Nanobody variants against dTDP-6-deoxy-3,4-keto-hexulose isomerase

The target was dTDP-6-deoxy-3,4-keto-hexulose isomerase from Arenibacter, possibly a single domain of it: MKGAFTIEGSSFVDQRGEIKFFNSFDMSKVVRFYEITPSSTDIIRAWQGHSFEKKWFYCHSGSFVINIVNITDHNSPATEVGPKRFELNADNPFILEVPGGNATGFKASLPHSKLMVFSNFTLEESAKDDIRFPIETWKATW

The starting nanobody, numbered sequentially along its chain, was: QVQLQESGGGLVQAGGSLRLSCAASGSTIKDLTMGWYRQAPGKQREFVAISNALRAYYAGSVKGRFTISRDNAKNTVYLQMNSLEPEDTAVYYCNVWKGDPQYWGQGTQVTVSA

The predicted pose of the binder on its target:
């Protein structure tokens, strides 16, 4: 599968609080993670691409819009296929898996939103596979 | 740490050409995304050109007039600016992405007179 897809989470709530869990998330290849807290809902981070690195996105607080574009070497981005839009929020938990060959952009939809990013590449490996594109490269709805 | 040094700016008449250079040290640039941005007085810094591992991209206002290129042996990126207009007057900055961090040069002034 070359496109992004979702891994559904679930939650259990009782008087002590909430446990969110993602038992279908295979973490055996995850070697790195980091957290992004945008300073406002006006900040768009786009576009970061990878030929090989796989990333997983999880919104554990607030809400994000994430747009995904296929950037395969054989096409100057399929010009007839626009970005695929995903809405991530903490109240309906899922993990967005994005394989290599894609570029991502995102924007927080609520103040103080927090996005976890997991990766199968170390920072050194990721730096060699990091392909940046101007925000104007693809038109997207944020 | 990557360090960038721009050169080649100056004063040029409208319709003229300039070639900016950005020499990198501290890392090879072969596989990195590098770009040119510019800032006119009182304005926000704006995108001009980016060269990534796949291809080059240009702002609409410079497309067809400006060309970004590389010399990997010299660890240097260039911006060839043709058909210059007074609206191109700005400080031009080179940048590079190495992972999440960006590194910026000090800038070089380009002034286009009527």
């Amino acid at each position: 599968m070359k496109g992004a897809f979702t891994i559904e989470g679930s939650s259990f709530v009782d008087q002590r609080g909430e446990i969110k869990f993602f038992n279908s998330f295979d973490m055996s290849k995850v070697v790195r993670f980091y957290e992004i807290t945008p300073s406002s809902t006006d900040i768009i981070r786009a576009w970061q691409g990878h030929s090989f690195e796989k990333k997983w996105f999880y919104c554990h607080s607030g809400s994000f819009v994430i747009n995904i574009v296929n950037i395969t070497d054989h096409n100057s981005p399929a010009t007839e296929v626009g970005p695929k839009r995903f809405e991530l929020n903490a109240d309906n938990p899922f993990i967005l898996e994005v394989p290599g060959g894609n570029a991502t952009g995102f924007k927080a939809s609520l103040p103080h939103s927090k996005l976890m990013v997991f990766s199968n590449f170390t920072l050194e490996e990721s730096a060699k596979d990091d392909i940046r594109f101007p925000i104007e490269t693809w038109k997207a709805t944020w | 740490q990557v360090q960038l040094q721009e050169s080649g700016g100056g004063l040029v008449q409208a319709g003229g050409s300039l070639r900016l250079s950005c020499a990198a040290s501290g890392s090879t640039i072969k596989d990195l995304t590098m770009g040119w941005y510019r800032q006119a007085p009182g304005k926000q810094r704006e995108f001009v050109a980016i060269s990534n591992a796949l291809r080059a991209y240009y702002a609409g206002s410079v497309k067809g007039r400006f060309t970004i290129s590389r010399d990997n042996a010299k660890n240097t990126v260039y911006l060839q600016m043709n058909s210059l207009e007074p609206e191109d007057t700005a400080v031009y900055y080179c940048n590079v992405w190495k992972g999440d961090p960006q590194y910026w040069g000090q800038g070089t002034q380009v002034t286009v007179s009527a």

All structures and changes in binding described here were computed predictions, and none was checked by measurement.

The first variant, p.Tyr57Trp in CDR2, was level with the starting design by the score. Tyrosine had rested against target Phe133 and Pro134. Tryptophan kept Phe133, exchanged Pro134 for Ile131 and hydrogen-bonded to the backbone of target Ile71. The larger ring seemed to trade one set of contacts for another of similar worth, and the starting design remained the baseline.

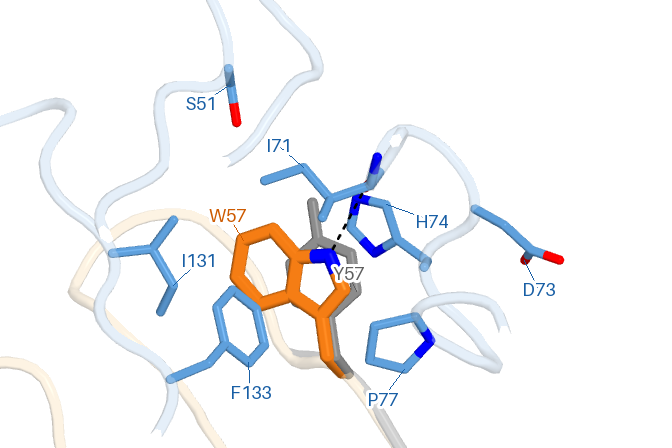
The p.Tyr57Trp site near target Ile71, Ile131 and Phe133, with the old binder overlaid on the new pose, the old side chain gray, the new one orange and target residues blue. Only one of the repeated predictions is pictured each time, with dashes for its possible hydrogen bonds; the discussion ignores those that don't recur across predictions.

In CDR1, p.Thr33Ser was predicted to strengthen binding, and it entered the baseline. Serine lay against target Arg132 and hydrogen-bonded to its backbone, just as threonine had. The pose shifted, however, and binder Asp100 gained salt bridges to target Arg32 and Lys55. Removing a methyl group while keeping the hydroxyl may have let the nanobody settle with its CDR3 closer to those positive charges.

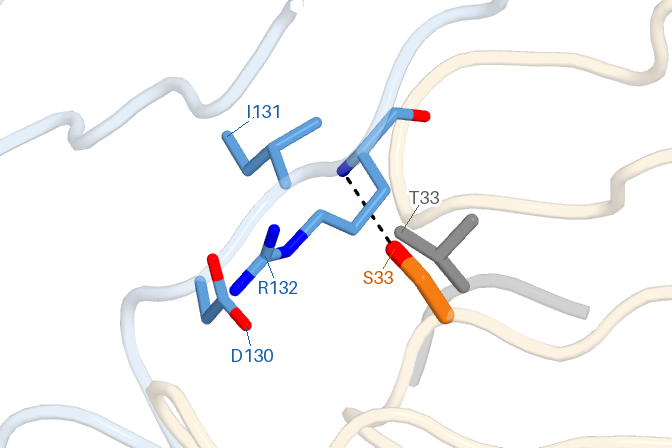
The p.Thr33Ser replacement beside target Asp130, Ile131 and Arg132.

The CDR2 pair p.Leu54Arg/p.Arg55Asn was inferior to the baseline by the score and was dropped. Binder Leu54 had packed against target Ile131 and Phe133, and binder Arg55 against target Pro77. The variant could not be placed reliably on the target, so its new contacts were unknown. A charged arginine may have suited that nonpolar patch poorly, but the two replacements were not tested separately.

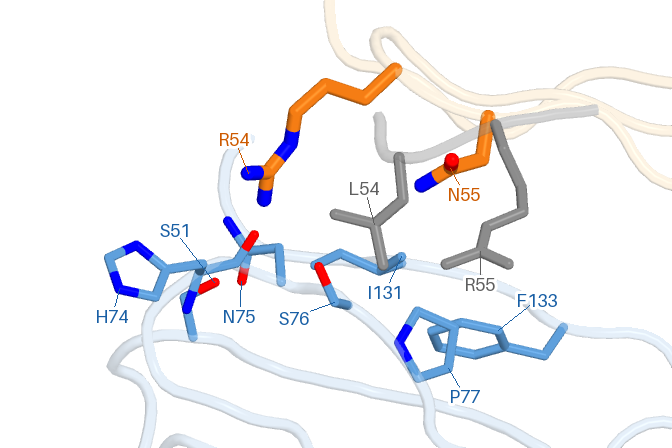
The p.Leu54Arg/p.Arg55Asn variant overlaid on the earlier pose, near target Pro77, Ile131 and Phe133.

With p.Ser33Glu/p.Ala53Met, binding was predicted to weaken greatly, and neither replacement was kept. Ser33 in CDR1 had bonded to the backbone of target Arg132, while Ala53 in CDR2 had only grazed target Ile131. No dependable pose emerged. Both new side chains were longer, so crowding against this target strand was plausible at either position.

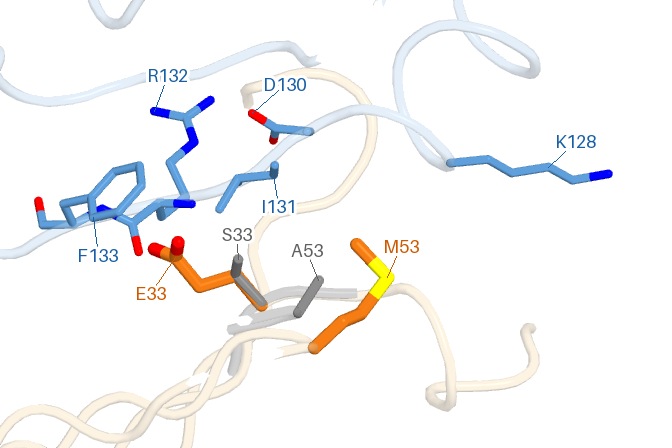
The p.Ser33Glu/p.Ala53Met variant overlaid on the earlier pose, beside target Asp130, Ile131 and Arg132.

The single CDR3 replacement p.Asp100Ile was predicted to weaken binding and was set aside. The aspartate had formed salt bridges with target Arg32 and Lys55, hydrogen-bonded to Tyr34 and Gln48, and leaned on the Tyr34 ring. Isoleucine could supply neither the charge nor the side-chain hydrogen bonds, which probably explained why the modelled pose became uncertain.

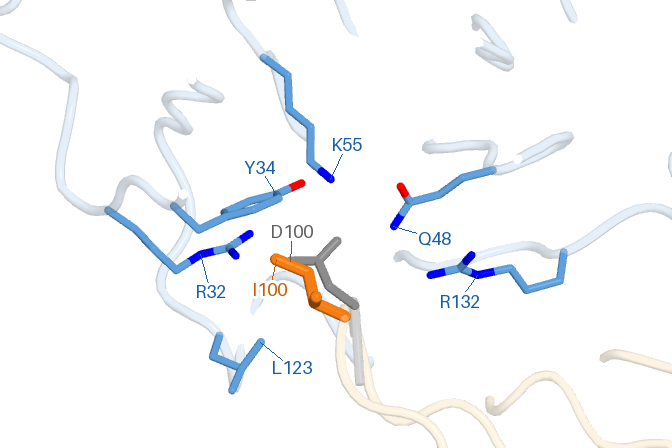
The p.Asp100Ile variant overlaid on the earlier pose, among target Arg32, Tyr34, Gln48 and Lys55.

By the score, p.Lys98Gly/p.Asp100Tyr in CDR3 was far inferior, so the baseline stood. Binder Lys98 had made only light contact with target Leu123 and Ala127, whereas Asp100 had occupied the polar site around target Arg32 and Lys55. The variant had no trustworthy pose. Exchanging the acid for a bulky neutral ring was a likely cause, although glycine could also have loosened the loop.

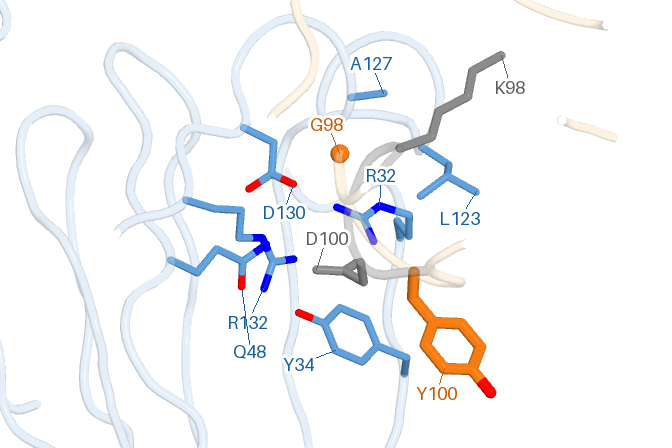
The p.Lys98Gly/p.Asp100Tyr variant overlaid on the earlier pose, near target Arg32, Tyr34, Gln48, Leu123 and Ala127.

The variant p.Arg55Asn/p.Asp100Glu was far superior by the score and became the baseline. In CDR2, Asn55 gave up the arginine's contact with target Pro77 and found no steady partner. In CDR3, Glu100 kept the salt bridges to target Arg32 and Lys55 and the hydrogen bonds to Tyr34 and Gln48. Its extra methylene may have let the carboxylate reach those partners more comfortably. The contacts alone did not explain so large a gain, and neither replacement could be given sole credit.

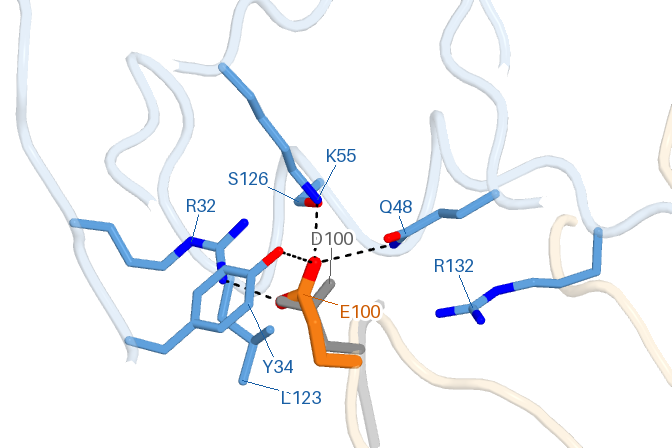
The p.Asp100Glu replacement among target Arg32, Tyr34, Gln48 and Lys55.

Further along CDR3, p.Gln102Glu was predicted to strengthen binding and was carried forward. Glutamine had made no consistent contact with the target, and glutamate just reached target Arg45. No salt bridge was modelled, but since the two side chains were nearly the same size, longer-range attraction to the arginine was a reasonable explanation.

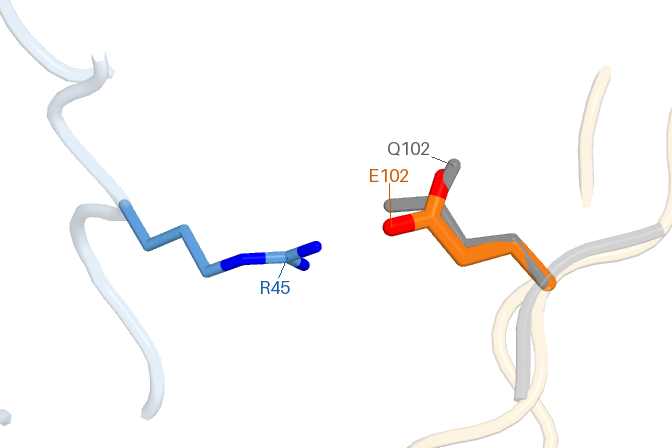
The p.Gln102Glu replacement near target Arg45.

A large weakening of binding was predicted for p.Asn52Thr/p.Glu100Leu, which was discarded. Asn52 in CDR2 had lain against target Ile131 and bonded to the backbone of Arg132, and Glu100 in CDR3 had paired with target Arg32 and Lys55. The complex could not be modelled with confidence. The outcome fitted the earlier losses of the acid at binder position 100, though the shorter, branched threonine might also have missed the backbone bond.

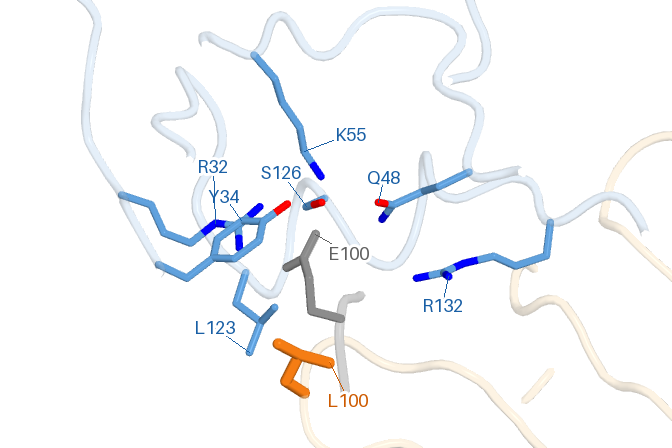
The p.Glu100Leu site overlaid on the earlier pose, among target Arg32, Tyr34, Gln48 and Lys55.

The CDR3 charge reversal p.Lys98Asp was far inferior by the score and was not retained. Lysine had merely brushed target Leu123 and Ala127, yet without it the pose was no longer well defined. Target Glu124 and Asp130 made this neighborhood acidic, so an aspartate was probably repelled. Sparse direct contact had not meant that the position would accept any side chain.

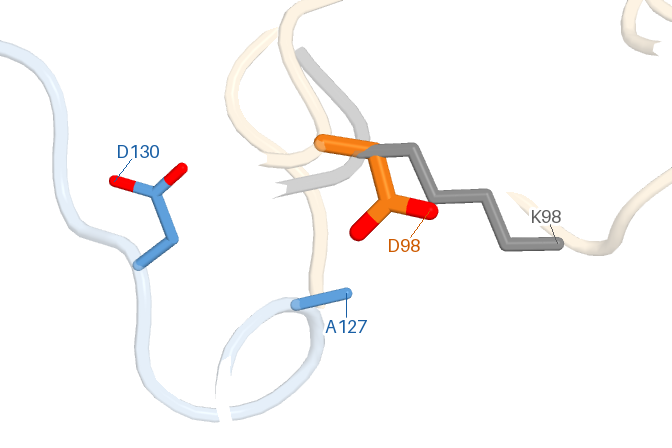
The p.Lys98Asp variant overlaid on the earlier pose, near target Ala127 and Asp130.

For p.Ala59Lys/p.Trp97Asp, the prediction was much weaker binding, leaving the baseline unchanged. Ala59 in CDR2 had sat at the fringe of target Glu136, and Trp97 in CDR3 had packed against target Arg132. Although each new residue was opposite in charge to that target neighbor, no reliable pose resulted. The loss of the broad indole surface, well suited to lying against an arginine, may have mattered, but the lysine could not be excluded as a cause.

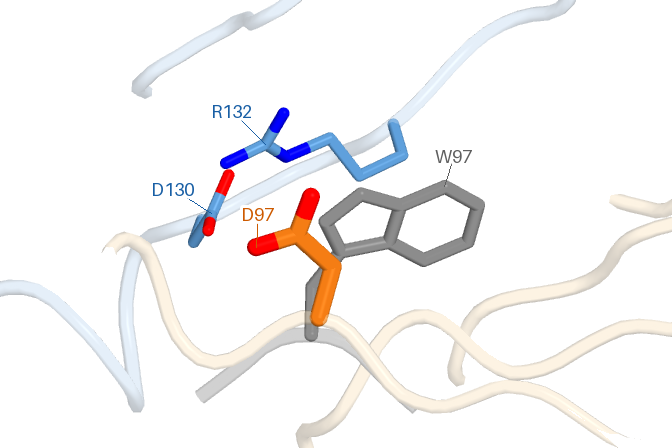
The p.Trp97Asp site overlaid on the earlier pose, beside target Asp130 and Arg132.

The replacement p.Gly99Tyr, also in CDR3, was far inferior to the baseline by the score and was rejected. The glycine backbone had hydrogen-bonded to target Asp130 and Arg132. With tyrosine, the nanobody adopted a different pose and this position kept only the bond to Arg132. The close approach of the loop probably left little room for a large side chain, or required a backbone shape that came more easily to glycine.

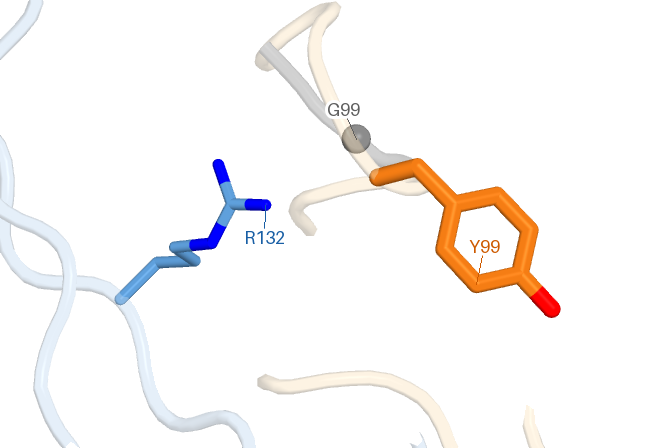
The p.Gly99Tyr replacement beside target Arg132, with the old binder overlaid on the new pose.

In the same loop, p.Glu102Lys was predicted to weaken binding sharply, and glutamate was kept. The glutamate had been in marginal contact with target Arg45, while the lysine variant gave no credible pose. Predicted binding had now followed charge at this position, with negative ahead of neutral and positive well behind the negative. That order supported an electrostatic effect involving Arg45.

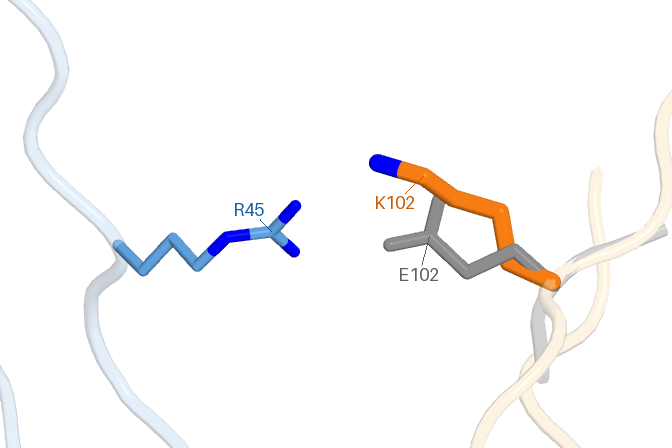
The p.Glu102Lys variant overlaid on the earlier pose, near target Arg45.

The variant p.Leu54Thr/p.Tyr57Val/p.Lys98Arg/p.Pro101Phe was superior by the score, and all four replacements joined the baseline. In CDR2, Thr54 left the leucine's patch on target Ile131 and Phe133 and lightly touched His74 and Asn75, while Val57 covered target Phe133 and Pro134 as tyrosine had. In CDR3, Arg98 packed against target Leu123 and formed a salt bridge with Glu124, which lysine had not made. Phe101 took over the proline's contact with Leu123.

Elsewhere, binder Asn55 gained a hydrogen bond to the backbone of target His74, and binder Ile50 moved from target Pro134 to Arg132 and Phe133. Binder Ser33 lost its bond to the Arg132 backbone, and framework Phe47 lost contact with target Glu136. The new salt bridge and a resettled CDR2 were plausible sources of the gain, but no replacement was isolated.

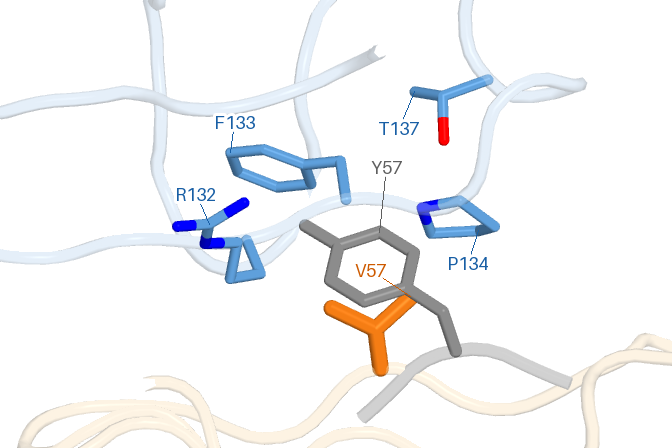
The p.Tyr57Val replacement beside target Arg132, Phe133 and Pro134.

Binding was predicted to weaken greatly with p.Asn55Lys/p.Arg98Lys, and the baseline was retained. In CDR2, Asn55 had rested on target His74 and bonded to its backbone, whereas lysine only skimmed target Ile131 and Phe133. In CDR3, the return to lysine removed the salt bridge to target Glu124 and left faint contacts with Leu123 and Ala127. Either loss could have contributed, and positive charge alone did not reproduce the arginine's contacts.

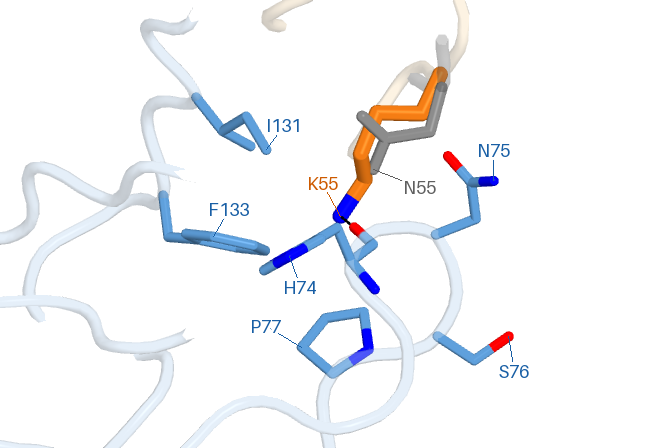
The p.Asn55Lys replacement near target His74, Ile131 and Phe133.

The best design overall carried p.Thr33Ser/p.Leu54Thr/p.Arg55Asn/p.Tyr57Val/p.Lys98Arg/p.Asp100Glu/p.Pro101Phe/p.Gln102Glu. It was far superior to the starting design by the score, and its interface was predicted with confidence. Its sequence was: QVQLQESGGGLVQAGGSLRLSCAASGSTIKDLSMGWYRQAPGKQREFVAISNATNAVYAGSVKGRFTISRDNAKNTVYLQMNSLEPEDTAVYYCNVWRGEFEYWGQGTQVTVSA

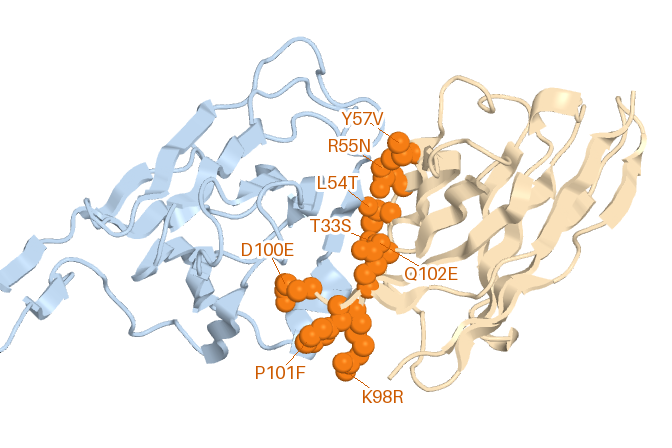
The whole final complex, with the target pale blue, the binder pale orange and the side chains that differ from the start shown as orange spheres.

Against this target, the predictions favored a CDR3 with charges matched to their surroundings. Binder position 100 called for an acid, glutamate in the best design, to engage target Arg32, Tyr34, Gln48 and Lys55. A second acid was favored at binder position 102, near target Arg45. The best design also placed Arg98 and Phe101 on the target helix at Leu123, with the arginine reaching Glu124.

Along target Asp130 to Pro134, the favored arrangement combined close hydrogen bonding with nonpolar cover. Binder Ser33, by then bonded to target Asp130, supplied a small hydroxyl side chain, while binder Asn52 and Gly99 bonded to target Arg132 and binder Trp97 lay against it. Binder Phe47, Ile50 and Val57 covered target Phe133 and Pro134, and position 57 did not need an aromatic ring. Binder Asn55 added a neutral polar contact at target His74.

The predictions most clearly disfavored losing the acid at binder position 100, or introducing an acid at 98, a lysine at 102 or a bulky ring at 99. Longer side chains at binder positions 33 and 53, arginine at 54, lysine at 55 or 59, and loss of Asn52 or Trp97 also appeared in inferior variants, but only in combination with other replacements, so the case against each was less certain.